Interviewer: What are the two sequences?

Designer: The target is the transcriptional regulator MraZ from Alphaproteobacteria: MFLSTFMMKMDKKGRISVPAPWRAHLSEEGFDGFIAFPSISHDAIDARGAKAFNALMDKLQADTQAKAGTFEAELFADGDNPAAYLSSIAVEVAYDGEGRLSLPPPLKSVLGECEQVAFVGRHGFFQIWSDQAWARQSQAERNAFRSRVMAHRGGSA

The starting design is a 63-residue minibinder: SERKAFLDRAERIAEAYLRENGASEEDLAELRRIFARFRRKGFPREFVLASAYLFAFLVLNGR

Predicted starting complex, target first:
Amino acid sequence: MFLSTFMMKMDKKGRISVPAPWRAHLSEEGFDGFIAFPSISHDAIDARGAKAFNALMDKLQADTQAKAGTFEAELFADGDNPAAYLSSIAVEVAYDGEGRLSLPPPLKSVLGECEQVAFVGRHGFFQIWSDQAWARQSQAERNAFRSRVMAHRGGSA
Amino acid sequence: SERKAFLDRAERIAEAYLRENGASEEDLAELRRIFARFRRKGFPREFVLASAYLFAFLVLNGR
């Protein structure tokens, strides 16, 4: 599982380090690396270990079976499905013995130019953000939480 | 353009599905924000389609 937020500086070669606490878990899931794709909602990268990625694909496949395939059939061409498409755009990123990696261009372009990134734990997966994008997002998340707490006190307390 | 038509169709399909399955107006607003982002960024068609499905899956199974 992936907990905490780690700020990692990009070196002069454009490499970043995976947080040391996460490496044993990633390795146990299949390899020294992760599988990643762009976030659907944010200028961030969604990433997870190989086992977790396969589990997501299995859940998507089971979901299409449960819906009798009508939504999938309307959205996708014959013979295609969400798991297949997501697998086709997902990128395998490996890190070296010191935990360093280079982001492939499709993922690096999501972050833009930055000298520091945030590795943000989301329990079963993690995200990679530029420091500027994470500063904005983390403030927005705190504000939204505060608003819900205030509404809870005003509405239900 | 062909990309615009593609994005409009994908969004319409996902919206109709979410409405039929009881998604809130807040969820539908989020879908519109996601597709507005897709229009600004040059994501591959496969990512757009997978993302539309994944969003609907998360909304309906994460309530």
């Amino acid at each position: 599982m992936f907990l905490s937020t780690f700020m990692m500086k990009m070196d002069k070669k454009g490499r970043i380090s995976v947080p040391a606490p996460w490496r044993a878990h990633l390795s146990e899931e299949g390899f020294d690396g992760f599988i990643a794709f762009p976030s659907i909602s944010h200028d961030a990268i969604d990433a997870r270990g190989a086992k977790a990625f396969n589990a997501l694909m299995d859940k998507l496949q089971a979901d299409t079976q449960a819906k009798a395939g009508t939504f999938e059939a309307e959205l996708f061409a014959d013979g295609d499905n969400p798991a297949a498409y997501l697998s086709s755009i997902a990128v395998e990123v490996a890190y070296d013995g010191e935990g360093r990696l280079s982001l492939p261009p499709p993922l690096k372009s999501v972050l833009g130019e930055c000298e520091q990134v945030a590795f943000v734990g989301r329990h079963g997966f993690f995200q990679i953000w530029s420091d500027q994008a994470w500063a904005r997002q983390s403030q927005a998340e705190r504000n939204a939480f505060r608003s819900r707490v205030m509404a809870h006190r005003g509405g239900s307390a | 353009s062909e990309r615009k038509a593609f994005l409009d169709r994908a969004e319409r399909i996902a919206e109709a599905y979410l409405r039929e399955n009881g998604a809130s107006e807040e969820d539908l607003a989020e879908l519109r924000r996601i597709f507005a982002r897709f229009r600004r960024k040059g994501f591959p068609r496969e990512f757009v389609l997978a993302s539309a499905y994944l969003f609907a899956f998360l909304v309906l199974n994460g309530r």

Interviewer: Where does the binder sit?

Designer: Its helix 3 lies against a largely hydrophobic surface that includes the target's L60, F71, L75, F76, Y85 and L86. Helix 1 reaches the target's K67 and F71, and helix 2 meets the target loop from S39 to D43. Every structure and outcome here is a computed prediction, with no experimental confirmation.

Interviewer: What does F47Y do in the binder's helix 3?

Designer: It is predicted to be very damaging. F47 rests against the target's P38, I40 and I89. Tyrosine hydrogen bonds to the target's S39 backbone and touches Y85 and I89, but leaves P38 and I40, while binder R37 loses its own bond to S39. The hydroxyl seems to cost more in packing than it repays.

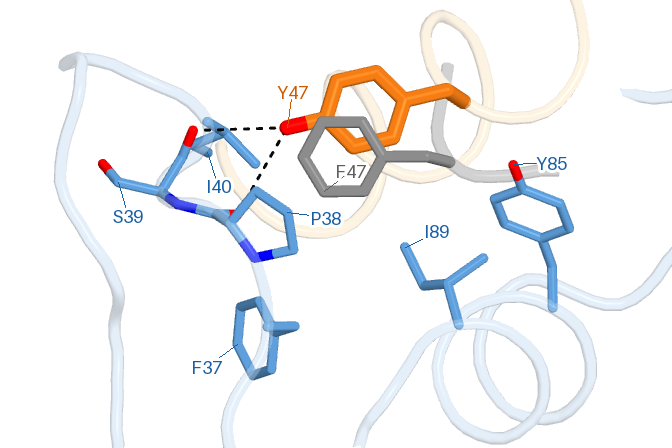
F47Y near target P38, S39, I40, Y85 and I89, with the old side chain gray, the new one orange and target residues blue. Dashes in these pictures mark polar contacts in a single prediction; the text counts only contacts that most of the models share.

Interviewer: And R37K+L49F, in helices 2 and 3?

Designer: That mutant scores far below the template, our best design so far, and has no reliable pose. R37 hydrogen bonds to the target loop's backbone and pairs with D43, while L49 contacts the target's L75, F76 and Y85. Lysine has fewer hydrogen bond donors and phenylalanine may crowd its site, but either could be responsible.

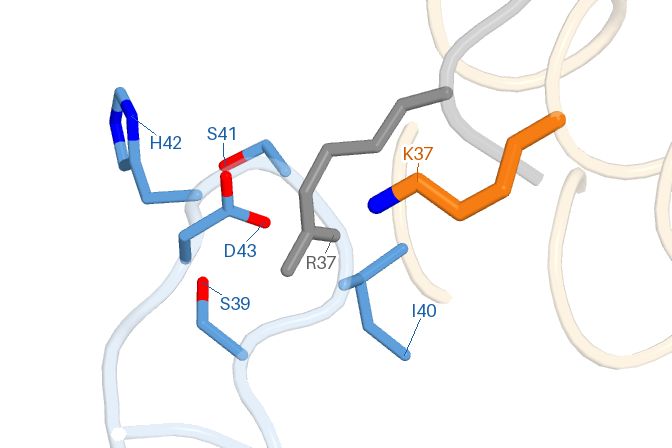
R37K beside the target loop from S39 to D43.

Interviewer: What about E30L+R37Y, both in helix 2?

Designer: The pair is computed to be highly unfavorable, and the binder cannot be placed with confidence. E30 only grazes the target's S41, whereas replacing R37 removes a salt bridge and backbone hydrogen bonds. That makes tyrosine a suspect, though the substitutions are not separated.

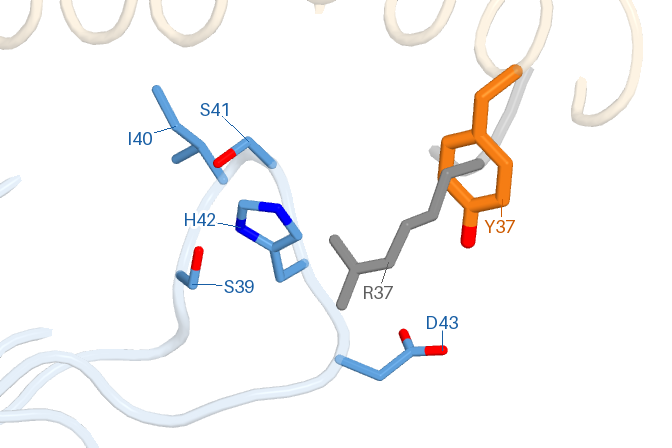
R37Y with target S39, I40, S41, H42 and D43.

Interviewer: How does I13D+F47L fare?

Designer: It badly underperforms in silico, leaving the pose uncertain. In helix 1, I13 lies against the target's F71, E74 and L75, so aspartate would bring a negative charge near greasy residues and another acid. Leucine might also underfill the space F47 occupies by the target's P38 and I89.

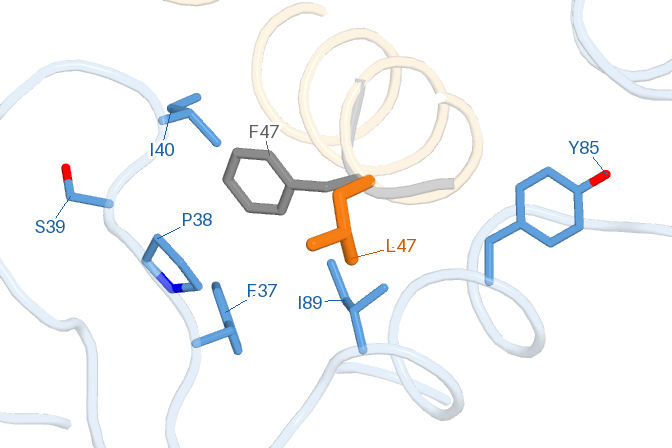
F47L laid onto the earlier design's pose, near target P38, I40, Y85 and I89.

Interviewer: What happens with Y17M in helix 1?

Designer: It is predicted to be tolerated, and the template stays. Y17 hydrogen bonds to the target's K67 and leans on F71, whereas methionine touches E72. Helix 3 gains contacts with the target's Y85 and L86 as others fade, so the tyrosine's hydrogen bond appears dispensable.

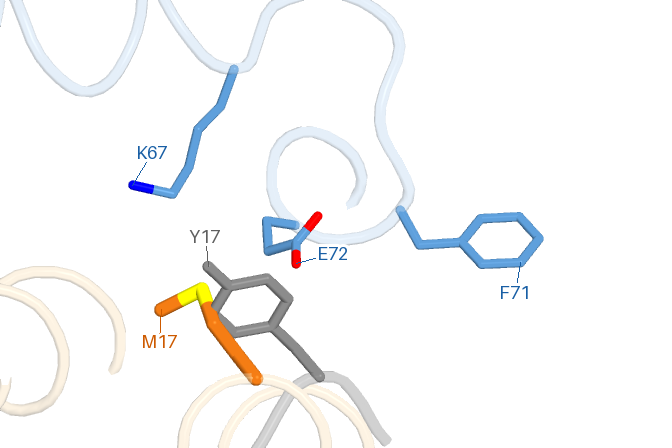
Y17M with target K67, F71 and E72.

Interviewer: And A14S+A52L, in helices 1 and 3?

Designer: Together they are predicted to weaken binding greatly. A14 sits against the target's F71, which serine only brushes. Leucine at 52, like the alanine before it, hardly reaches that ring. Added polarity or bulk might disturb how the binder's helices fit together, but the contacts do little to explain so large a drop.

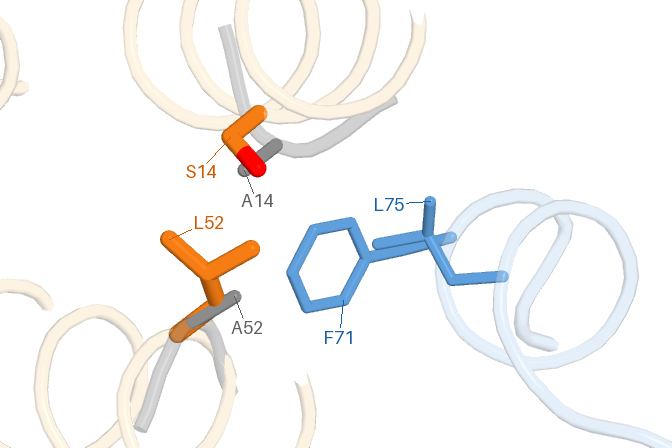
A14S and A52L near target F71 and L75.

Interviewer: What does I34S do in helix 2?

Designer: It scores below the template. Isoleucine rests on the target's S41, while serine only skims I40 and S41, and binder R37 loses its bond to the I40 backbone. A larger nonpolar side chain probably helps seat this helix against the loop.

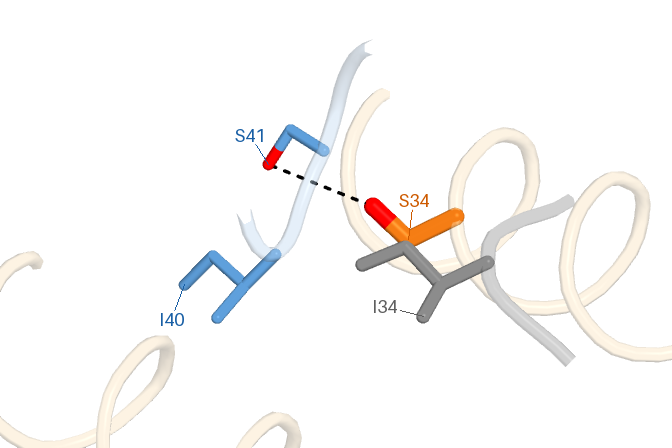
I34S beside target I40 and S41.

Interviewer: What about I13G?

Designer: It scores about level with the template and is not kept. Glycine gives up the isoleucine's contacts with the target's F71, E74 and L75. Other contacts shift, including a new salt bridge from binder E26 to target R148. Either these compensate or the I13 side chain contributes little.

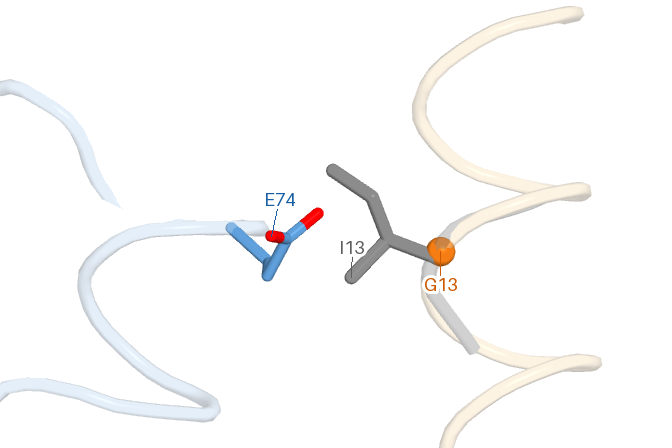
I13G near target E74, with the old binder laid onto the new pose.

Interviewer: And R37F?

Designer: It is predicted to be advantageous and becomes the template. The arginine's salt bridge and hydrogen bonds give way to a ring lying along the target's I40, S41, H42 and D43. Binder F47 also gains the target's Y85. A flat nonpolar face may suit this loop because it covers the surface without having to strip water from a charge.

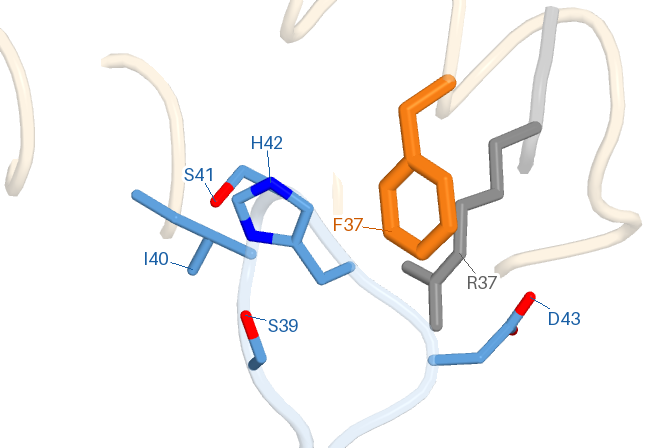
R37F against the target loop from S39 to D43.

Interviewer: How does I13M+L54K compare?

Designer: It is computed to be very unfavorable, with no trustworthy pose. In helix 3, L54 contacts the target's L86, so lysine would put a charge into hydrophobic surroundings. Since position 13 accepts glycine, I suspect the lysine more, although methionine is not cleared.

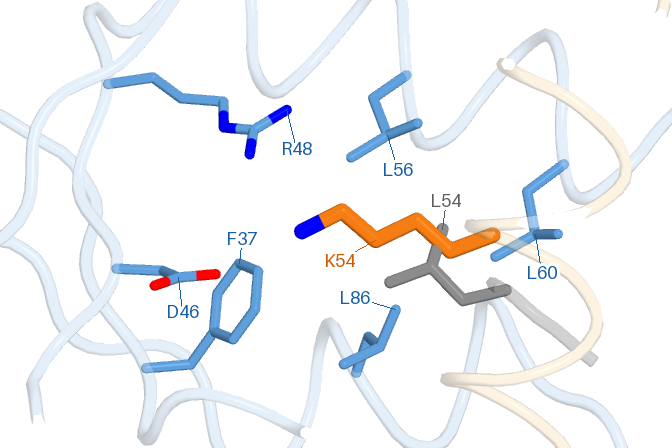
L54K among target F37, D46, R48, L56, L60 and L86.

Interviewer: What about R33A+L49V?

Designer: The pair is predicted to be tolerated, without displacing the template. R33 in helix 2 has no lasting contact with the target, nor does alanine. Valine keeps the leucine's contacts with the target's L75 and F76, suggesting that position 49 can manage with less bulk.

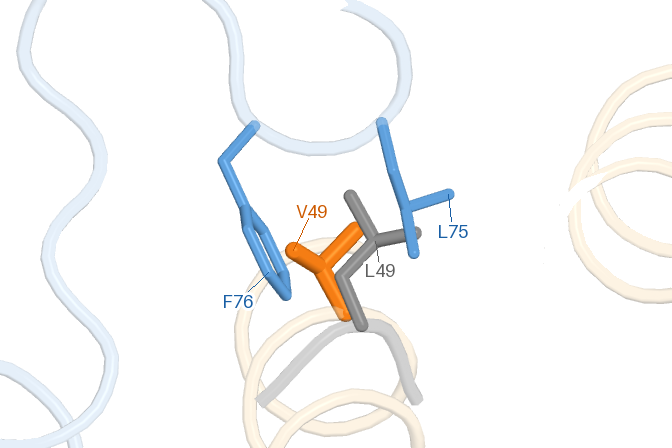
L49V beside target L75 and F76.

Interviewer: And F37L in the binder?

Designer: It scores far below the template, and no dependable pose emerges. Leucine replaces the ring that covers the target's I40 to D43. Hydrophobicity alone is apparently insufficient: both phenylalanine and the original arginine have a flat group and a longer reach, which leucine lacks.

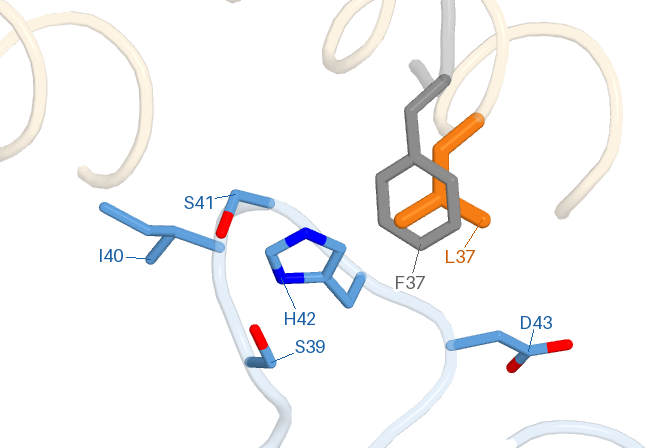
Binder F37L by the target loop from S39 to D43.

Interviewer: What does L54V+F57H do in helix 3?

Designer: It is predicted to weaken binding sharply, and its placement is uncertain. Valine shortens the side chain that reaches the target's L86. Histidine puts a more polar ring where F57 meets the target's K59, L60 and D63. Both could erode hydrophobic packing, and their shares are unknown.

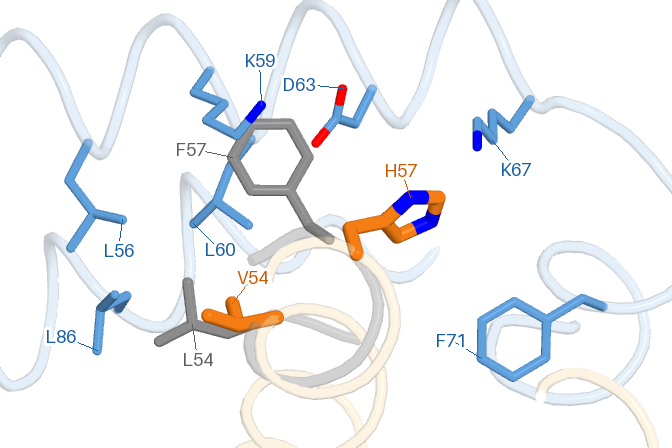
L54V and F57H near target L56, K59, L60, D63 and L86.

Interviewer: And E46R+L49A, in the same helix?

Designer: This mutant outperforms the template in silico, and both substitutions carry forward. Arginine keeps the glutamate's contact with the target's Y85 and adds a salt bridge to D80. Alanine still touches the target's L75 and F76, and binder A50 now reaches F76 too. Charge pairing or a closer fit could explain the gain, so neither substitution gets sole credit.

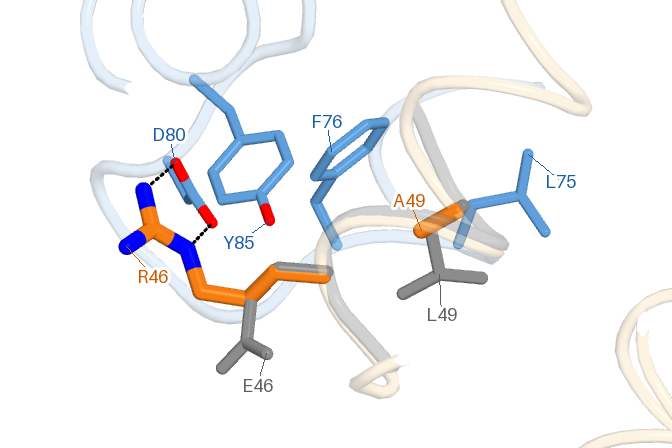
E46R and L49A with target L75, F76, D80 and Y85.

Interviewer: What happens with F38L in helix 2?

Designer: It is computed to be favorable and joins the template. Both side chains make only glancing contact with the target's I40. Elsewhere, binder F43 gains the target's P38 and binder A52 gains L75, while a few other contacts lapse. The benefit may be indirect, through a small adjustment in how the binder sits.

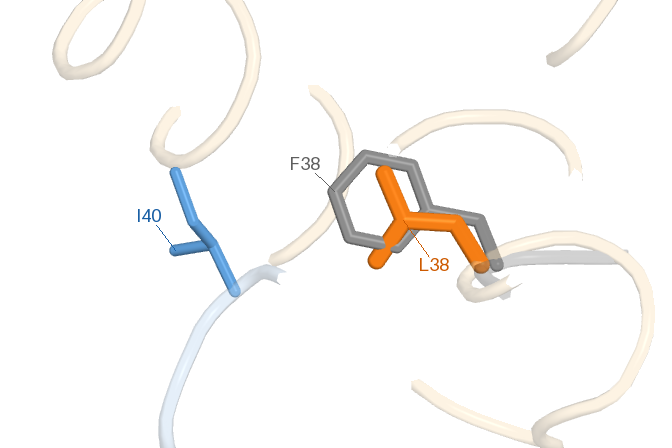
F38L near target I40.

Interviewer: How about F43P+F57H?

Designer: It underperforms the template in silico. Proline, in the loop before helix 3, loses the phenylalanine's contact with the target's P38. Histidine stays against the target's K59, L60 and D63 and adds a hydrogen bond to D63, yet binder Y53 loses packing on D63 and L75. The new bond does not rescue the pair, and either substitution may be at fault.

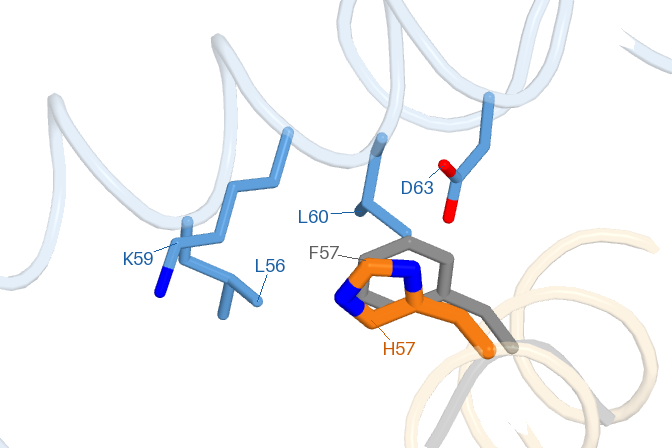
F57H with target L56, K59, L60 and D63.

Interviewer: And L38Y?

Designer: It is predicted to be damaging. Where leucine hardly meets the target's I40, tyrosine presses against it and hydrogen bonds to its backbone. However, binder F43, F47 and A52 lose their contacts with the target's P38, I40 and L75, respectively. As both aromatic residues trail leucine here, a ring may interfere with the surrounding fit.

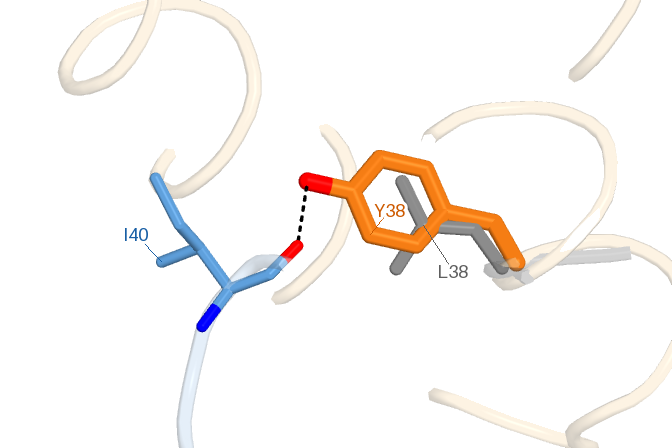
L38Y beside target I40.

Interviewer: What does R46P do?

Designer: It is computed to be roughly neutral, so arginine stays. Proline keeps the contact with the target's Y85 and drops the salt bridge to D80. Proline is often accommodated in a helix's first turn, as it may be here. The salt bridge looks optional, which cautions against crediting it for the earlier gain.

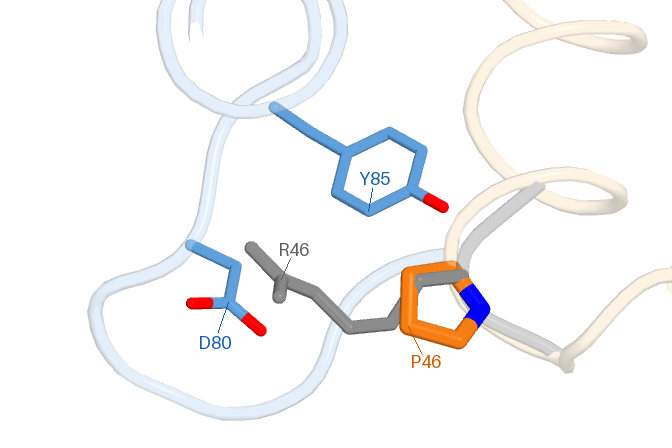
R46P with target D80 and Y85.

Interviewer: And A10I+Y53F, in helices 1 and 3?

Designer: The mutant scores on a par with the template and is not adopted. Isoleucine rests on the target's L75, which alanine only grazes. Phenylalanine loses the tyrosine's hydrogen bonds to the target's D63 and T64 but remains among L60, F71, E72, L75 and P82. The ring seems to matter more than the hydroxyl, though isoleucine could be masking a loss.

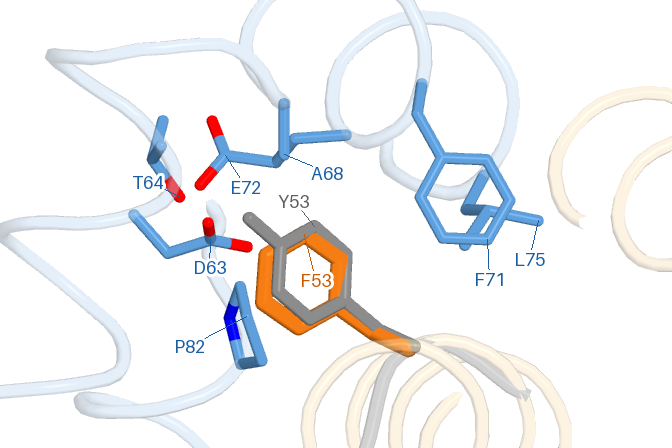
Y53F among target D63, T64, A68, F71, E72, L75 and P82.

Interviewer: Which design is best overall?

Designer: The one carrying R37F+F38L+E46R+L49A. It scores far above the start, and its interface is predicted with confidence.

Its sequence is: SERKAFLDRAERIAEAYLRENGASEEDLAELRRIFAFLRRKGFPRRFVAASAYLFAFLVLNGR

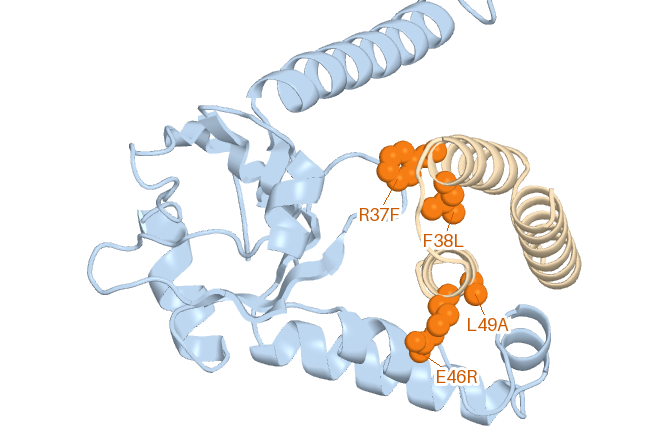
The final complex, with the target pale blue, the binder pale orange and side chains that differ from the start as orange spheres.

Interviewer: What does this target want from a binder?

Designer: The predictions favor a mostly nonpolar helix 3. Binder F47 covers the target's P38, I40, Y85 and I89, an aromatic ring at 53 lies among L60, F71 and L75, and L54 and F57 meet L60. Small side chains at 49 and 50 suit the target's F76, though the evidence for 49, 53, 54 and 57 comes from paired substitutions.

Against the target's I40 to D43 loop, they favor binder F37, supported by I34, with leucine at 38. Binder positions 13, 17 and 46 are more forgiving.

They disfavor tyrosine at binder 38 or 47, serine at 34 and leucine at 37. Less certainly, they argue against charge at 13 or 54, bulk at 49 or 52, and histidine at 57. Across these models, a new hydrogen bond is a poor trade when it comes with lost hydrophobic packing.